Researcher: Which surface does this minibinder cover? Its target is an apolipoprotein D and lipocalin family protein from Roseobacteraceae.

Target: MRRLILAATLALAACGEGSAPPDAARMTSLVGFEPAGLVGTWHEVAAIGRPPGASWQVDPGPGGALAISTSRDGAGQAEMVGPGRLRLSQFASPLWVLWADADMRTLVMGTPDGRIAIVLDRAARAAPDRLAAAREVLDWNGYDLAALRR

Starting binder: MSEEEREEELRRKLEEFAARLGLPVTEAMSTEELERKFRKLAPFAKALAGDAGEELVEYLKKLD

Structure prediction before any mutation:
Amino acid sequence: MRRLILAATLALAACGEGSAPPDAARMTSLVGFEPAGLVGTWHEVAAIGRPPGASWQVDPGPGGALAISTSRDGAGQAEMVGPGRLRLSQFASPLWVLWADADMRTLVMGTPDGRIAIVLDRAARAAPDRLAAAREVLDWNGYDLAALRR
Amino acid sequence: MSEEEREEELRRKLEEFAARLGLPVTEAMSTEELERKFRKLAPFAKALAGDAGEELVEYLKKLD
């Protein structure tokens, strides 16, 4: 009984540290995100947890999968593993689409553990209002904007 | 309307906007924190969510 009580106490301590960004069930990925909207060219205009600046080329692939090539990571594939949640072969963790503007010109993506975020734009230099909105989405999701590299 | 009823209505409306904008809300976020987050977001709301963002801005103005 004493050992079970200690185990329960440790679980409560762990729960007390679990402020929940990211909460995988509660962390927002866009419901209704369509992977076909990723097709085309993107530029990493800002990032957390890695340097920005890579370019992405996204093409349709067989069976609705996407072929993704980045200037940093090379060729790979992406598949949806949930609403707005992508597994890219170049990344160890899924990338969640946290926000996309209505015209699919700017995207914010992040890993569920909160270690990596990527802001993608069709232009190598995002419009200031789009980048500002992307920053606020990251802040809302609990990212430290002091860590954001441009 | 009591202060508690006012806060409950505010919380409900802000949760509705969060759902429409695709933004997470947790039980750990107080209503005061949620309103503060939305007021910080408001200058960017049109770029973020178009008409839904403009509706948020108009709602926040009514609270002032």
């Amino acid at each position: 009984m004493r050992r079970l009580i200690l185990a329960a106490t440790l679980a409560l301590a762990a729960c007390g540290e679990g402020s929940a960004p990211p909460d995988a069930a509660r962390m927002t990925s866009l419901v209704g995100f369509e992977p076909a909207g990723l097709v085309g060219t993107w530029h990493e205009v800002a990032a957390i947890g890695r340097p920005p600046g890579a370019s992405w080329q996204v093409d349709p692939g067989p069976g609705g999968a996407l072929a993704i090539s980045t200037s940093r990571d090379g060729a790979g594939q992406a598949e949806m593993v949930g609403p707005g949640r992508l597994r890219l072969s170049q990344f160890a963790s899924p990338l969640w689409v946290l926000w996309a503007d209505a015209d699919m010109r700017t995207l914010v993506m992040g890993t569920p553990d909160g270690r990596i975020a990527i802001v993608l734009d069709r232009a190598a230099r995002a419009a200031p209002d789009r980048l500002a909105a992307a920053r606020e989405v990251l802040d809302w999701n609990g990212y430290d904007l002091a860590a954001l590299r441009r | 309307m009591s202060e508690e009823e006012r806060e409950e209505e505010l919380r409900r409306k802000l949760e509705e906007f969060a759902a429409r904008l695709g933004l997470p809300v947790t039980e750990a976020m107080s209503t005061e924190e949620l309103e503060r987050k939305f007021r910080k977001l408001a200058p960017f709301a049109k770029a973020l969510a178009g008409d839904a963002g403009e509706e948020l801005v108009e709602y926040l103005k009514k609270l002032d």

Modeller: It covers one face of a helix, plus a neighbouring strand and loop. None of these binders has been made or assayed, so all structures and binding effects are predictions. Binder residues Leu23, Pro24, Leu34, Lys37, Phe38 and Leu41 surround the target's Trp140, while Phe44 and Leu48 lie near the target's Ala133. Each trial alters the working design, the best binder so far.

Researcher: In the binder's second helix, Lys40 forms a salt bridge with target Asp139. What does Lys40 to Tyr do?

Modeller: Computed binding goes down. Tyrosine only grazes target Glu136, and losing the charge pair is the likely cost.

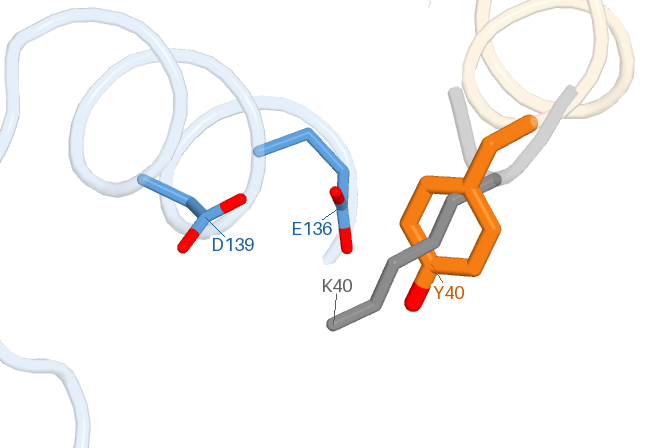
Lys40 to Tyr near target Glu136 and Asp139, with the old side chain gray, the new one orange and target residues blue. In every panel, a dashed line is a polar contact in that particular model; the text counts only contacts that most of the models share.

Researcher: Leu48, in the third helix, touches target Trp99, Ala133 and Val137, with a backbone hydrogen bond to Trp99. What about Leu48 to Phe?

Modeller: A predicted loss. The ring adds target Ala134, and binder Lys40 pairs with target Glu136, but the hydrogen bond disappears and binder Leu41 leaves Trp140. The extra bulk may unseat the binder.

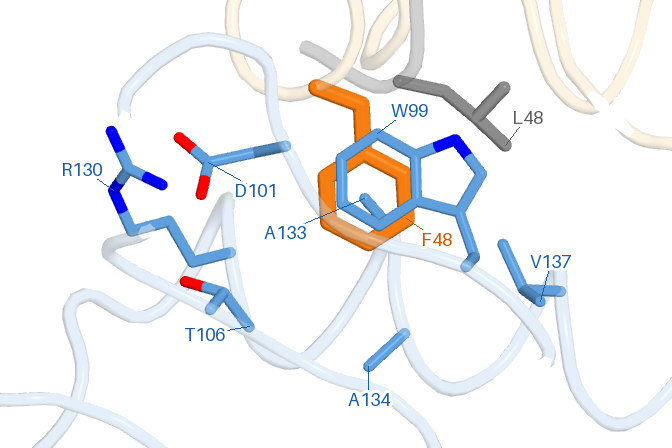
Leu48 to Phe among target Trp99, Ala133, Ala134 and Val137.

Researcher: And Leu48 to Tyr, from the same contacts?

Modeller: It scores below the starting design. The hydrogen bond survives, but contact with target Ala133 goes, as do the binder's Lys40 salt bridge and Leu41 packing. Again, a ring seems to disturb neighbouring contacts.

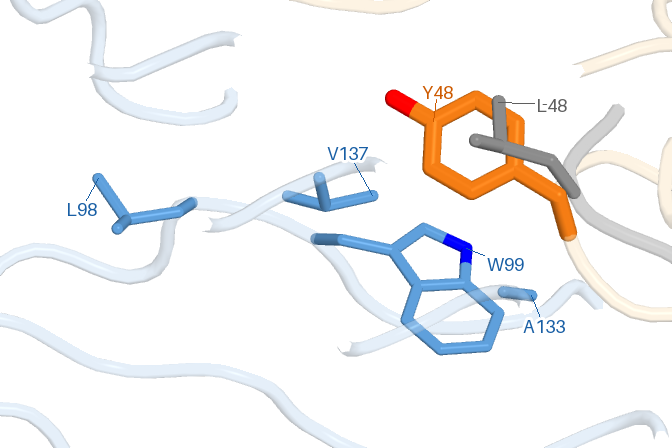
Leu48 to Tyr beside target Trp99, Ala133 and Val137.

Researcher: Phe38, in the second helix, rests against target Trp140. How does Phe38 to Val fare?

Modeller: The modelled interface deteriorates. Valine still touches Trp140 and binder Ala18 joins it, but Leu48 loses its hydrogen bond to target Trp99. Valine probably fills this space less well.

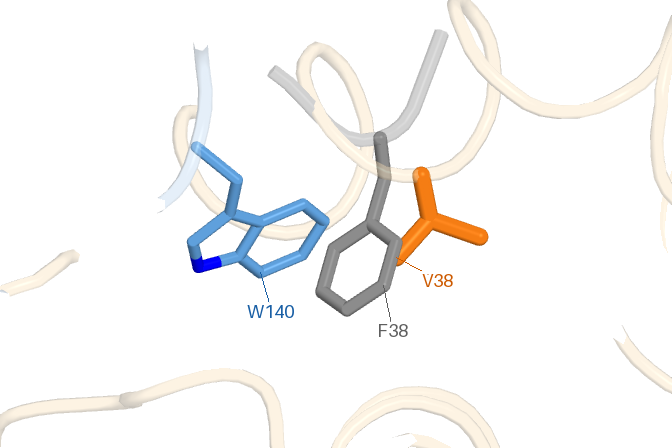
Phe38 to Val beside target Trp140.

Researcher: Leu41, on that helix, also touches target Trp140. What follows from Leu41 to Ile?

Modeller: A predicted gain, so Ile41 enters the working design. It keeps Trp140 and also reaches target Glu136. Branching nearer the backbone may fit better between these residues, which lie a helical turn apart.

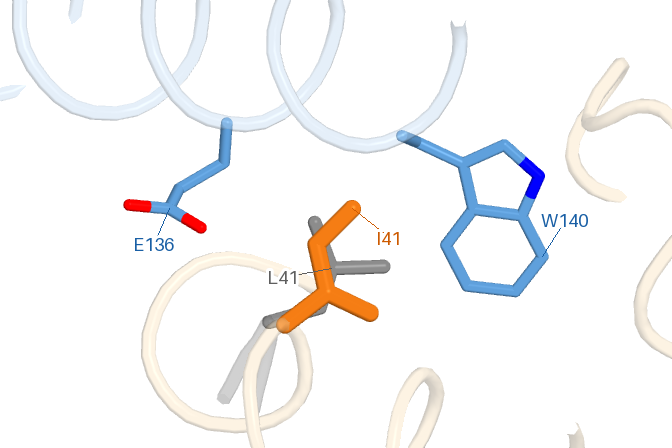
Leu41 to Ile with target Glu136 and Trp140.

Researcher: Take Lys37 to Arg, Phe44 to Tyr and Leu48 to Ile together. On the target, Lys37 touches Trp140, the loop residue Phe44 covers Ala132, Ala133 and Glu136, and Leu48 now meets Trp99 and Ala133.

Modeller: Computed binding goes up, and all three are kept. Arg37 and Tyr44 retain their partners, while Ile48 keeps the backbone hydrogen bond and trades target Ala133 for Val137. These conservative substitutions may refine the fit, but none can be credited alone.

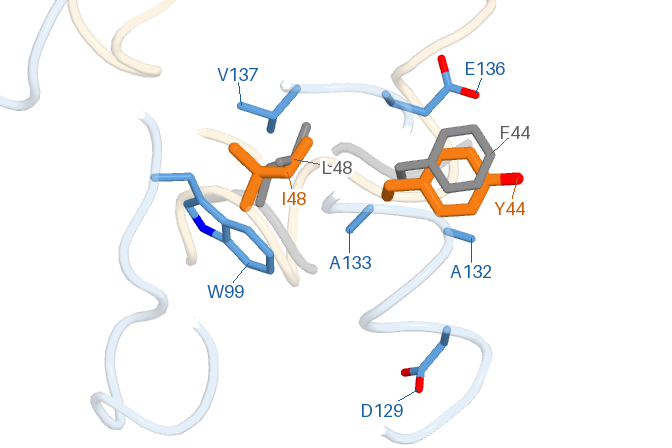
Phe44 to Tyr and Leu48 to Ile near target Trp99, Ala132, Ala133, Glu136 and Val137.

Researcher: What about Arg12 to Glu, Ala28 to Asn and Ala47 to Glu? Arg12 in the first helix and Ala28 in a loop lack stable target contacts; Ala47 in the third helix brushes target Trp99, Asp101 and Ala133.

Modeller: Predicted binding is about level, so the working design stays. Glu47 meets target Ala133 and forms a salt bridge with Arg130, but approaches the target's negative Asp129, so attraction and repulsion may cancel. Binder Thr26 also gains contact with target Arg26.

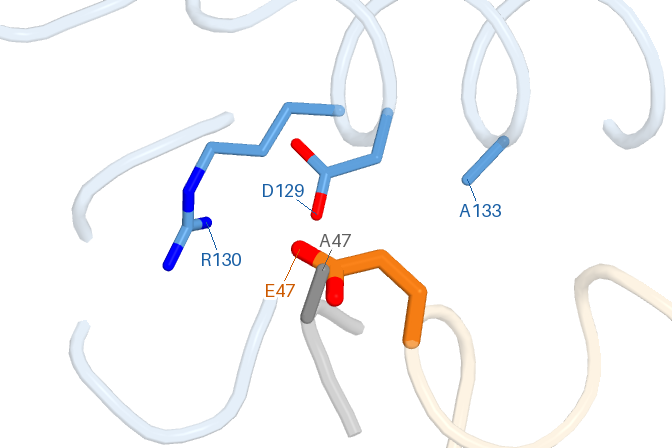
Ala47 to Glu near target Asp129, Arg130 and Ala133.

Researcher: The binder's loop residue Gly22 skims target Thr28 and Leu98. What does Gly22 to Gln do?

Modeller: It scores about the same and is not kept. Glutamine touches target Leu30 and hydrogen-bonds to the backbone of target Val31. These contacts may merely offset the cost of replacing a flexible glycine.

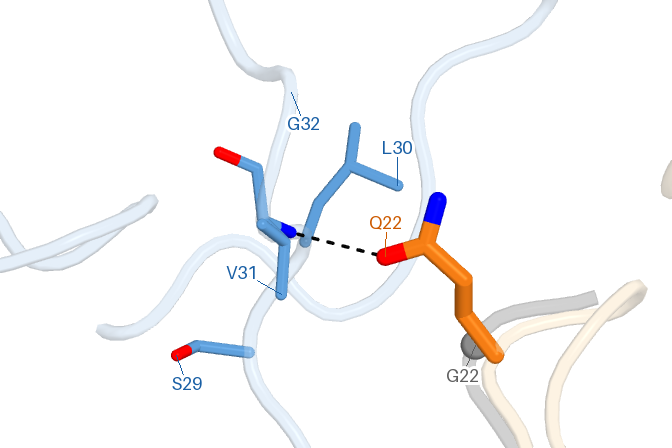
Gly22 to Gln beside target Leu30 and Val31.

Researcher: Suppose Ala28 to Asn and Ala47 to Glu come with Ala49 to Gly, in the third helix. Of those alanines, only Ala47 has even light contact with the target.

Modeller: The modelled interface improves, and all three carry forward. Glu47 lies against target Asp129 despite their like charges, while Asn28 and Gly49 have no lasting partners, so the contacts don't explain the gain. The earlier combination hints at Gly49, though it also differs at position 12.

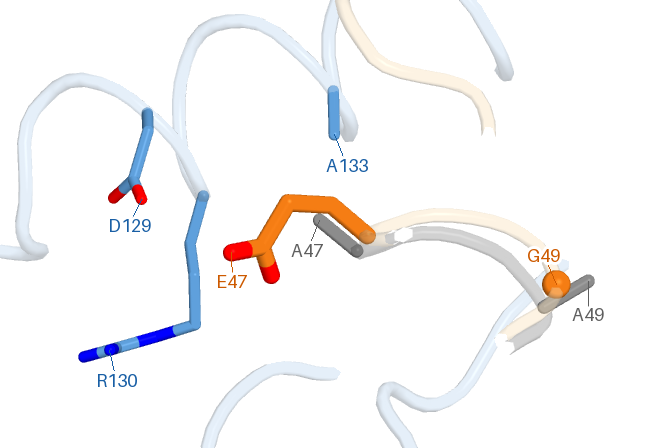
Ala47 to Glu and Ala49 to Gly with target Asp129, Arg130 and Ala133.

Researcher: Consider Pro24 to Ser, Arg37 to Phe and Ile48 to Tyr. The loop's Pro24 spans target Arg26, Met27, Thr28, Trp140 and Asn141. Both it and Arg37 hydrogen-bond with Trp140, and Ile48 touches target Ala133 and Val137.

Modeller: A large predicted loss. The binder shifts: Ser24 bonds to the backbone of target Thr28 and Leu98, Phe37 meets target Glu136, Val137 and Trp140, and Tyr48 reaches target Arg130. Binder Leu23 and Phe38 leave Trp140. Breaking up that cluster probably outweighs the new contacts, though no single substitution can be blamed.

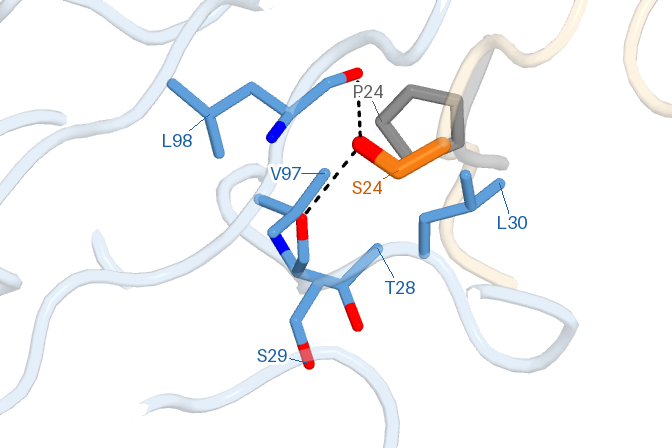
Pro24 to Ser near target Thr28 and Leu98, with the old binder laid onto the new pose.

Researcher: Leu21, in the first helix, has no consistent contact with the target. How about Leu21 to Met?

Modeller: The predicted effect is positive, and Met21 joins the working design. It has no consistent partner either, so the contacts leave this unexplained.

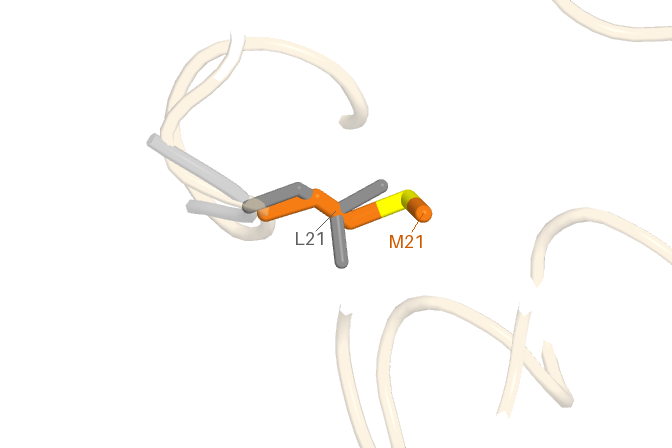
Leu21 to Met, with no target residue close enough to draw.

Researcher: And Leu23 to Glu, where the binder's loop leans on target Trp140?

Modeller: Computed binding goes down sharply. The variant cannot be placed reliably, so its contacts are unknown. A carboxylate is probably a poor replacement for leucine against a largely nonpolar ring.

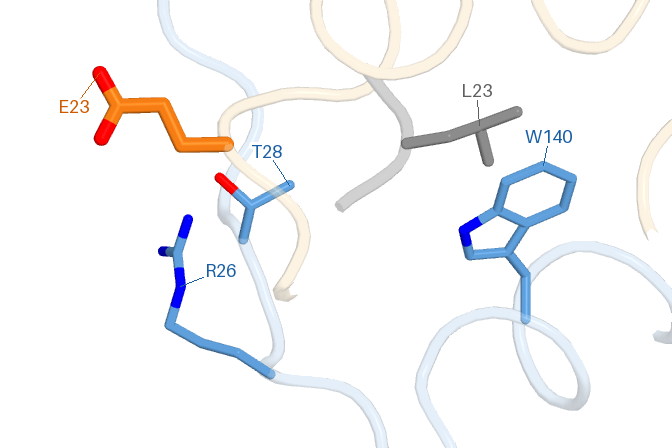
Leu23 to Glu laid onto the earlier design's pose, near target Arg26, Thr28 and Trp140.

Researcher: What of Leu23 to Gly, Tyr44 to Ala and Glu47 to Asp? On the target, Leu23 touches Trp140, Tyr44 covers Ala132, Ala133 and Glu136, and Glu47 now has a backbone hydrogen bond to Trp99.

Modeller: That scores far below the working design, with no dependable binding arrangement. Removing two large side chains plausibly strips away too much packing, but the three effects cannot be separated.

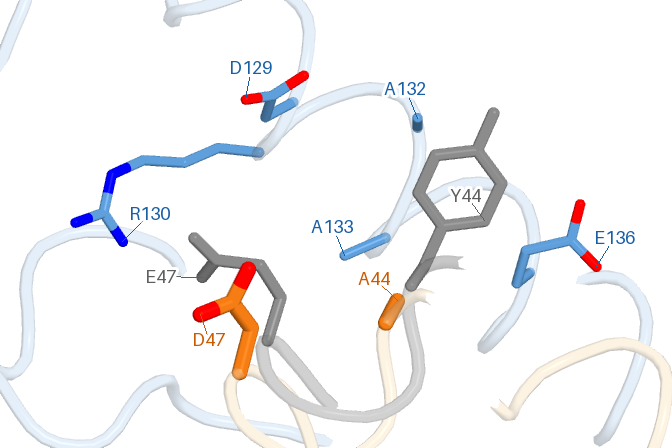
Glu47 to Asp and Tyr44 to Ala with target Asp129, Arg130, Ala132, Ala133 and Glu136.

Researcher: How do Asn28 to Asp, Ile41 to Leu and Ile48 to Phe fare? Asn28 has no regular partner, Ile41 touches target Glu136 and Trp140, and Ile48 meets target Ala133 and Val137 while hydrogen-bonding to Trp99.

Modeller: The predicted effect is strongly negative. Leu41 keeps both partners and binder Glu47 pairs with target Arg130, but Phe48 packs without the hydrogen bond. Earlier single substitutions suggest that positions 41 and 48 both contribute.

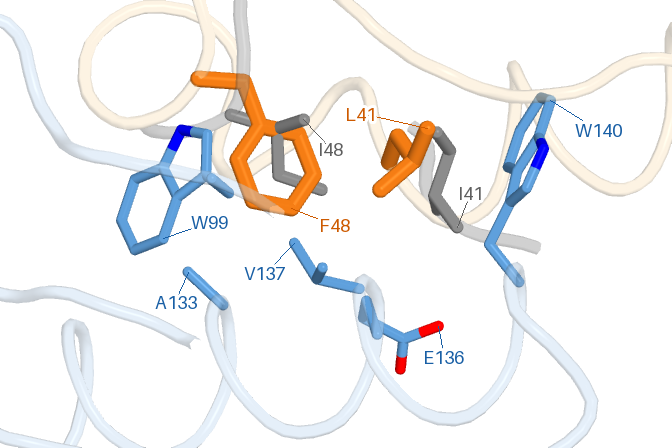
Ile48 to Phe and Ile41 to Leu among target Trp99, Ala133, Glu136, Val137 and Trp140.

Researcher: And Lys40 to Arg, Glu47 to Ala and Ile48 to Met? Lys40 now bridges target Glu136 and Asp139; the other two have backbone hydrogen bonds to target Trp99.

Modeller: The modelled interface deteriorates greatly. Arg40 keeps both salt bridges, but Ala47 loses the hydrogen bond and Met48 trades target Val137 for Glu136. Binder Pro24 and Tyr44 lose target Met27 and Ala133, respectively. The combination seems to loosen the fit in several places.

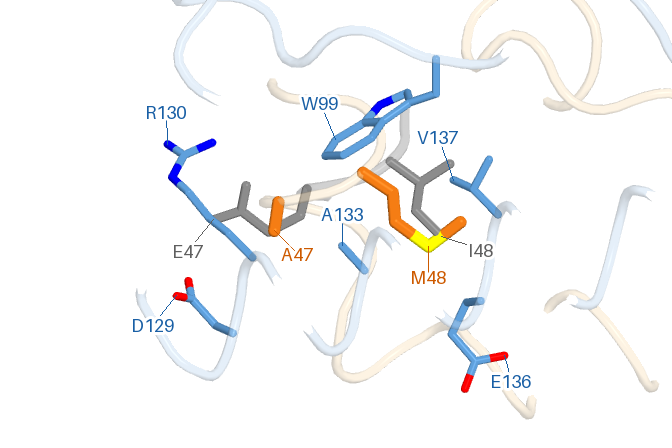
Ile48 to Met and Glu47 to Ala near target Trp99, Ala133, Glu136 and Val137.

Researcher: Arg37, in the second helix, lies against target Trp140 and hydrogen-bonds to its backbone. What does Arg37 to Gln do?

Modeller: It brings a large predicted loss. Glutamine still touches Trp140 but loses the bond, suggesting that arginine's reach and charged hydrogen-bonding group matter here.

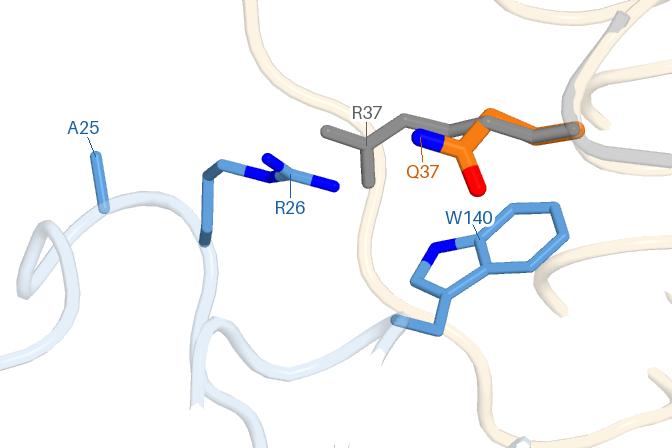
Arg37 to Gln near target Ala25, Arg26 and Trp140.

Researcher: Gly49 has no stable target contact. What about Gly49 to Ala?

Modeller: Computed binding goes down, which supports a role for glycine in the earlier gain. Alanine has no stable contact either, so any explanation, such as backbone freedom helping neighbours settle, is tentative.

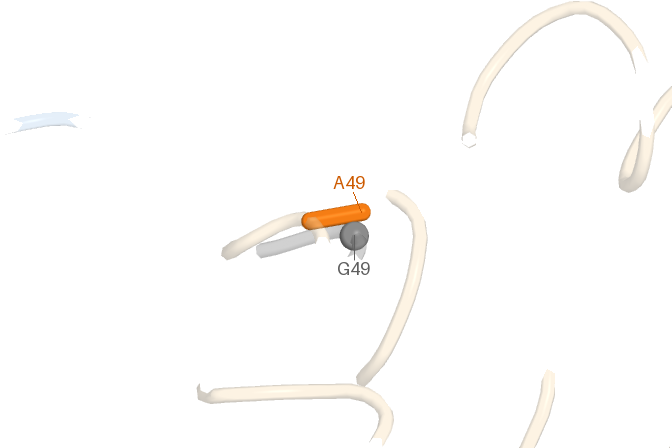
Gly49 to Ala, with no target residue near enough to show.

Researcher: Take Phe38 to Met, Lys40 to Met and Tyr44 to Phe. On the target, Phe38 touches Trp140, Lys40 pairs with Glu136 and Asp139, and Tyr44 covers Ala132, Ala133 and Glu136.

Modeller: The variant scores far below the working design. Met38 keeps Trp140, but both salt bridges vanish and Phe44 loses target Ala133. Binder Pro24 and Ile41 also shed contacts. Lost charge pairing and thinner packing probably combine, in unknown shares.

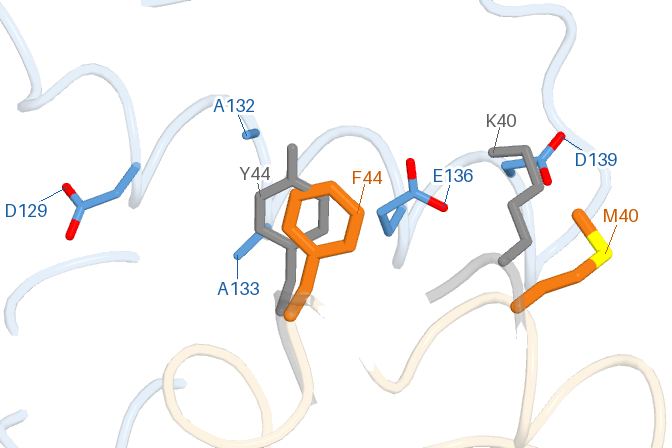
Tyr44 to Phe and Lys40 to Met with target Ala132, Ala133, Glu136 and Asp139.

Researcher: Which design is best overall?

Modeller: The one completed by Leu21 to Met, which also carries Asn28, Arg37, Ile41, Tyr44, Glu47, Ile48 and Gly49. Its predicted binding is far above the start, and its interface is modelled confidently.

Final binder: MSEEEREEELRRKLEEFAARMGLPVTENMSTEELERRFRKIAPYAKEIGGDAGEELVEYLKKLD

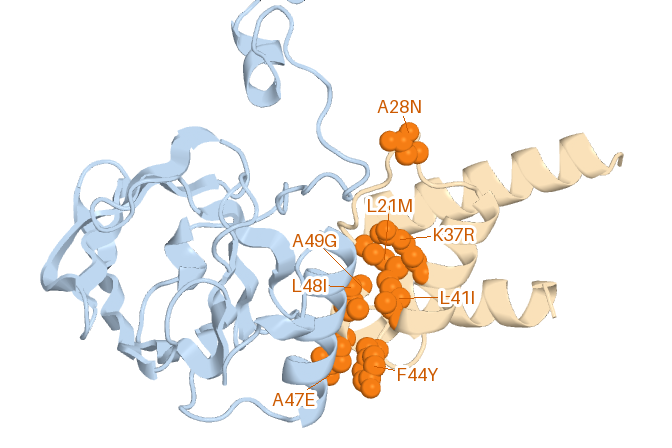
The final complex, with the target pale blue, the binder pale orange and side chains that differ from the start as orange spheres.

Researcher: What does this target want from a binder?

Modeller: The predictions favor a nonpolar enclosure for target Trp140, built from binder Leu23, Pro24, Leu34, Phe38 and Ile41, with Arg37 reaching the tryptophan's backbone. They favor a positive side chain at binder position 40, facing target Glu136 and Asp139. Along the target helix, the best design has an aromatic residue at 44 over Ala132 and Ala133 and a branched aliphatic one at 48 against Ala133 and Val137, while binder positions 47 and 48 make backbone hydrogen bonds to target Trp99. Binder Met21 and Gly49 are also favored, for reasons the contacts don't reveal.

On the binder, the predictions argue against an acid at 23, glutamine at 37, a small side chain at 38, a neutral one at 40 and an aromatic ring at 48. New contacts seem to count for little when they disturb the packing around the target's Trp140.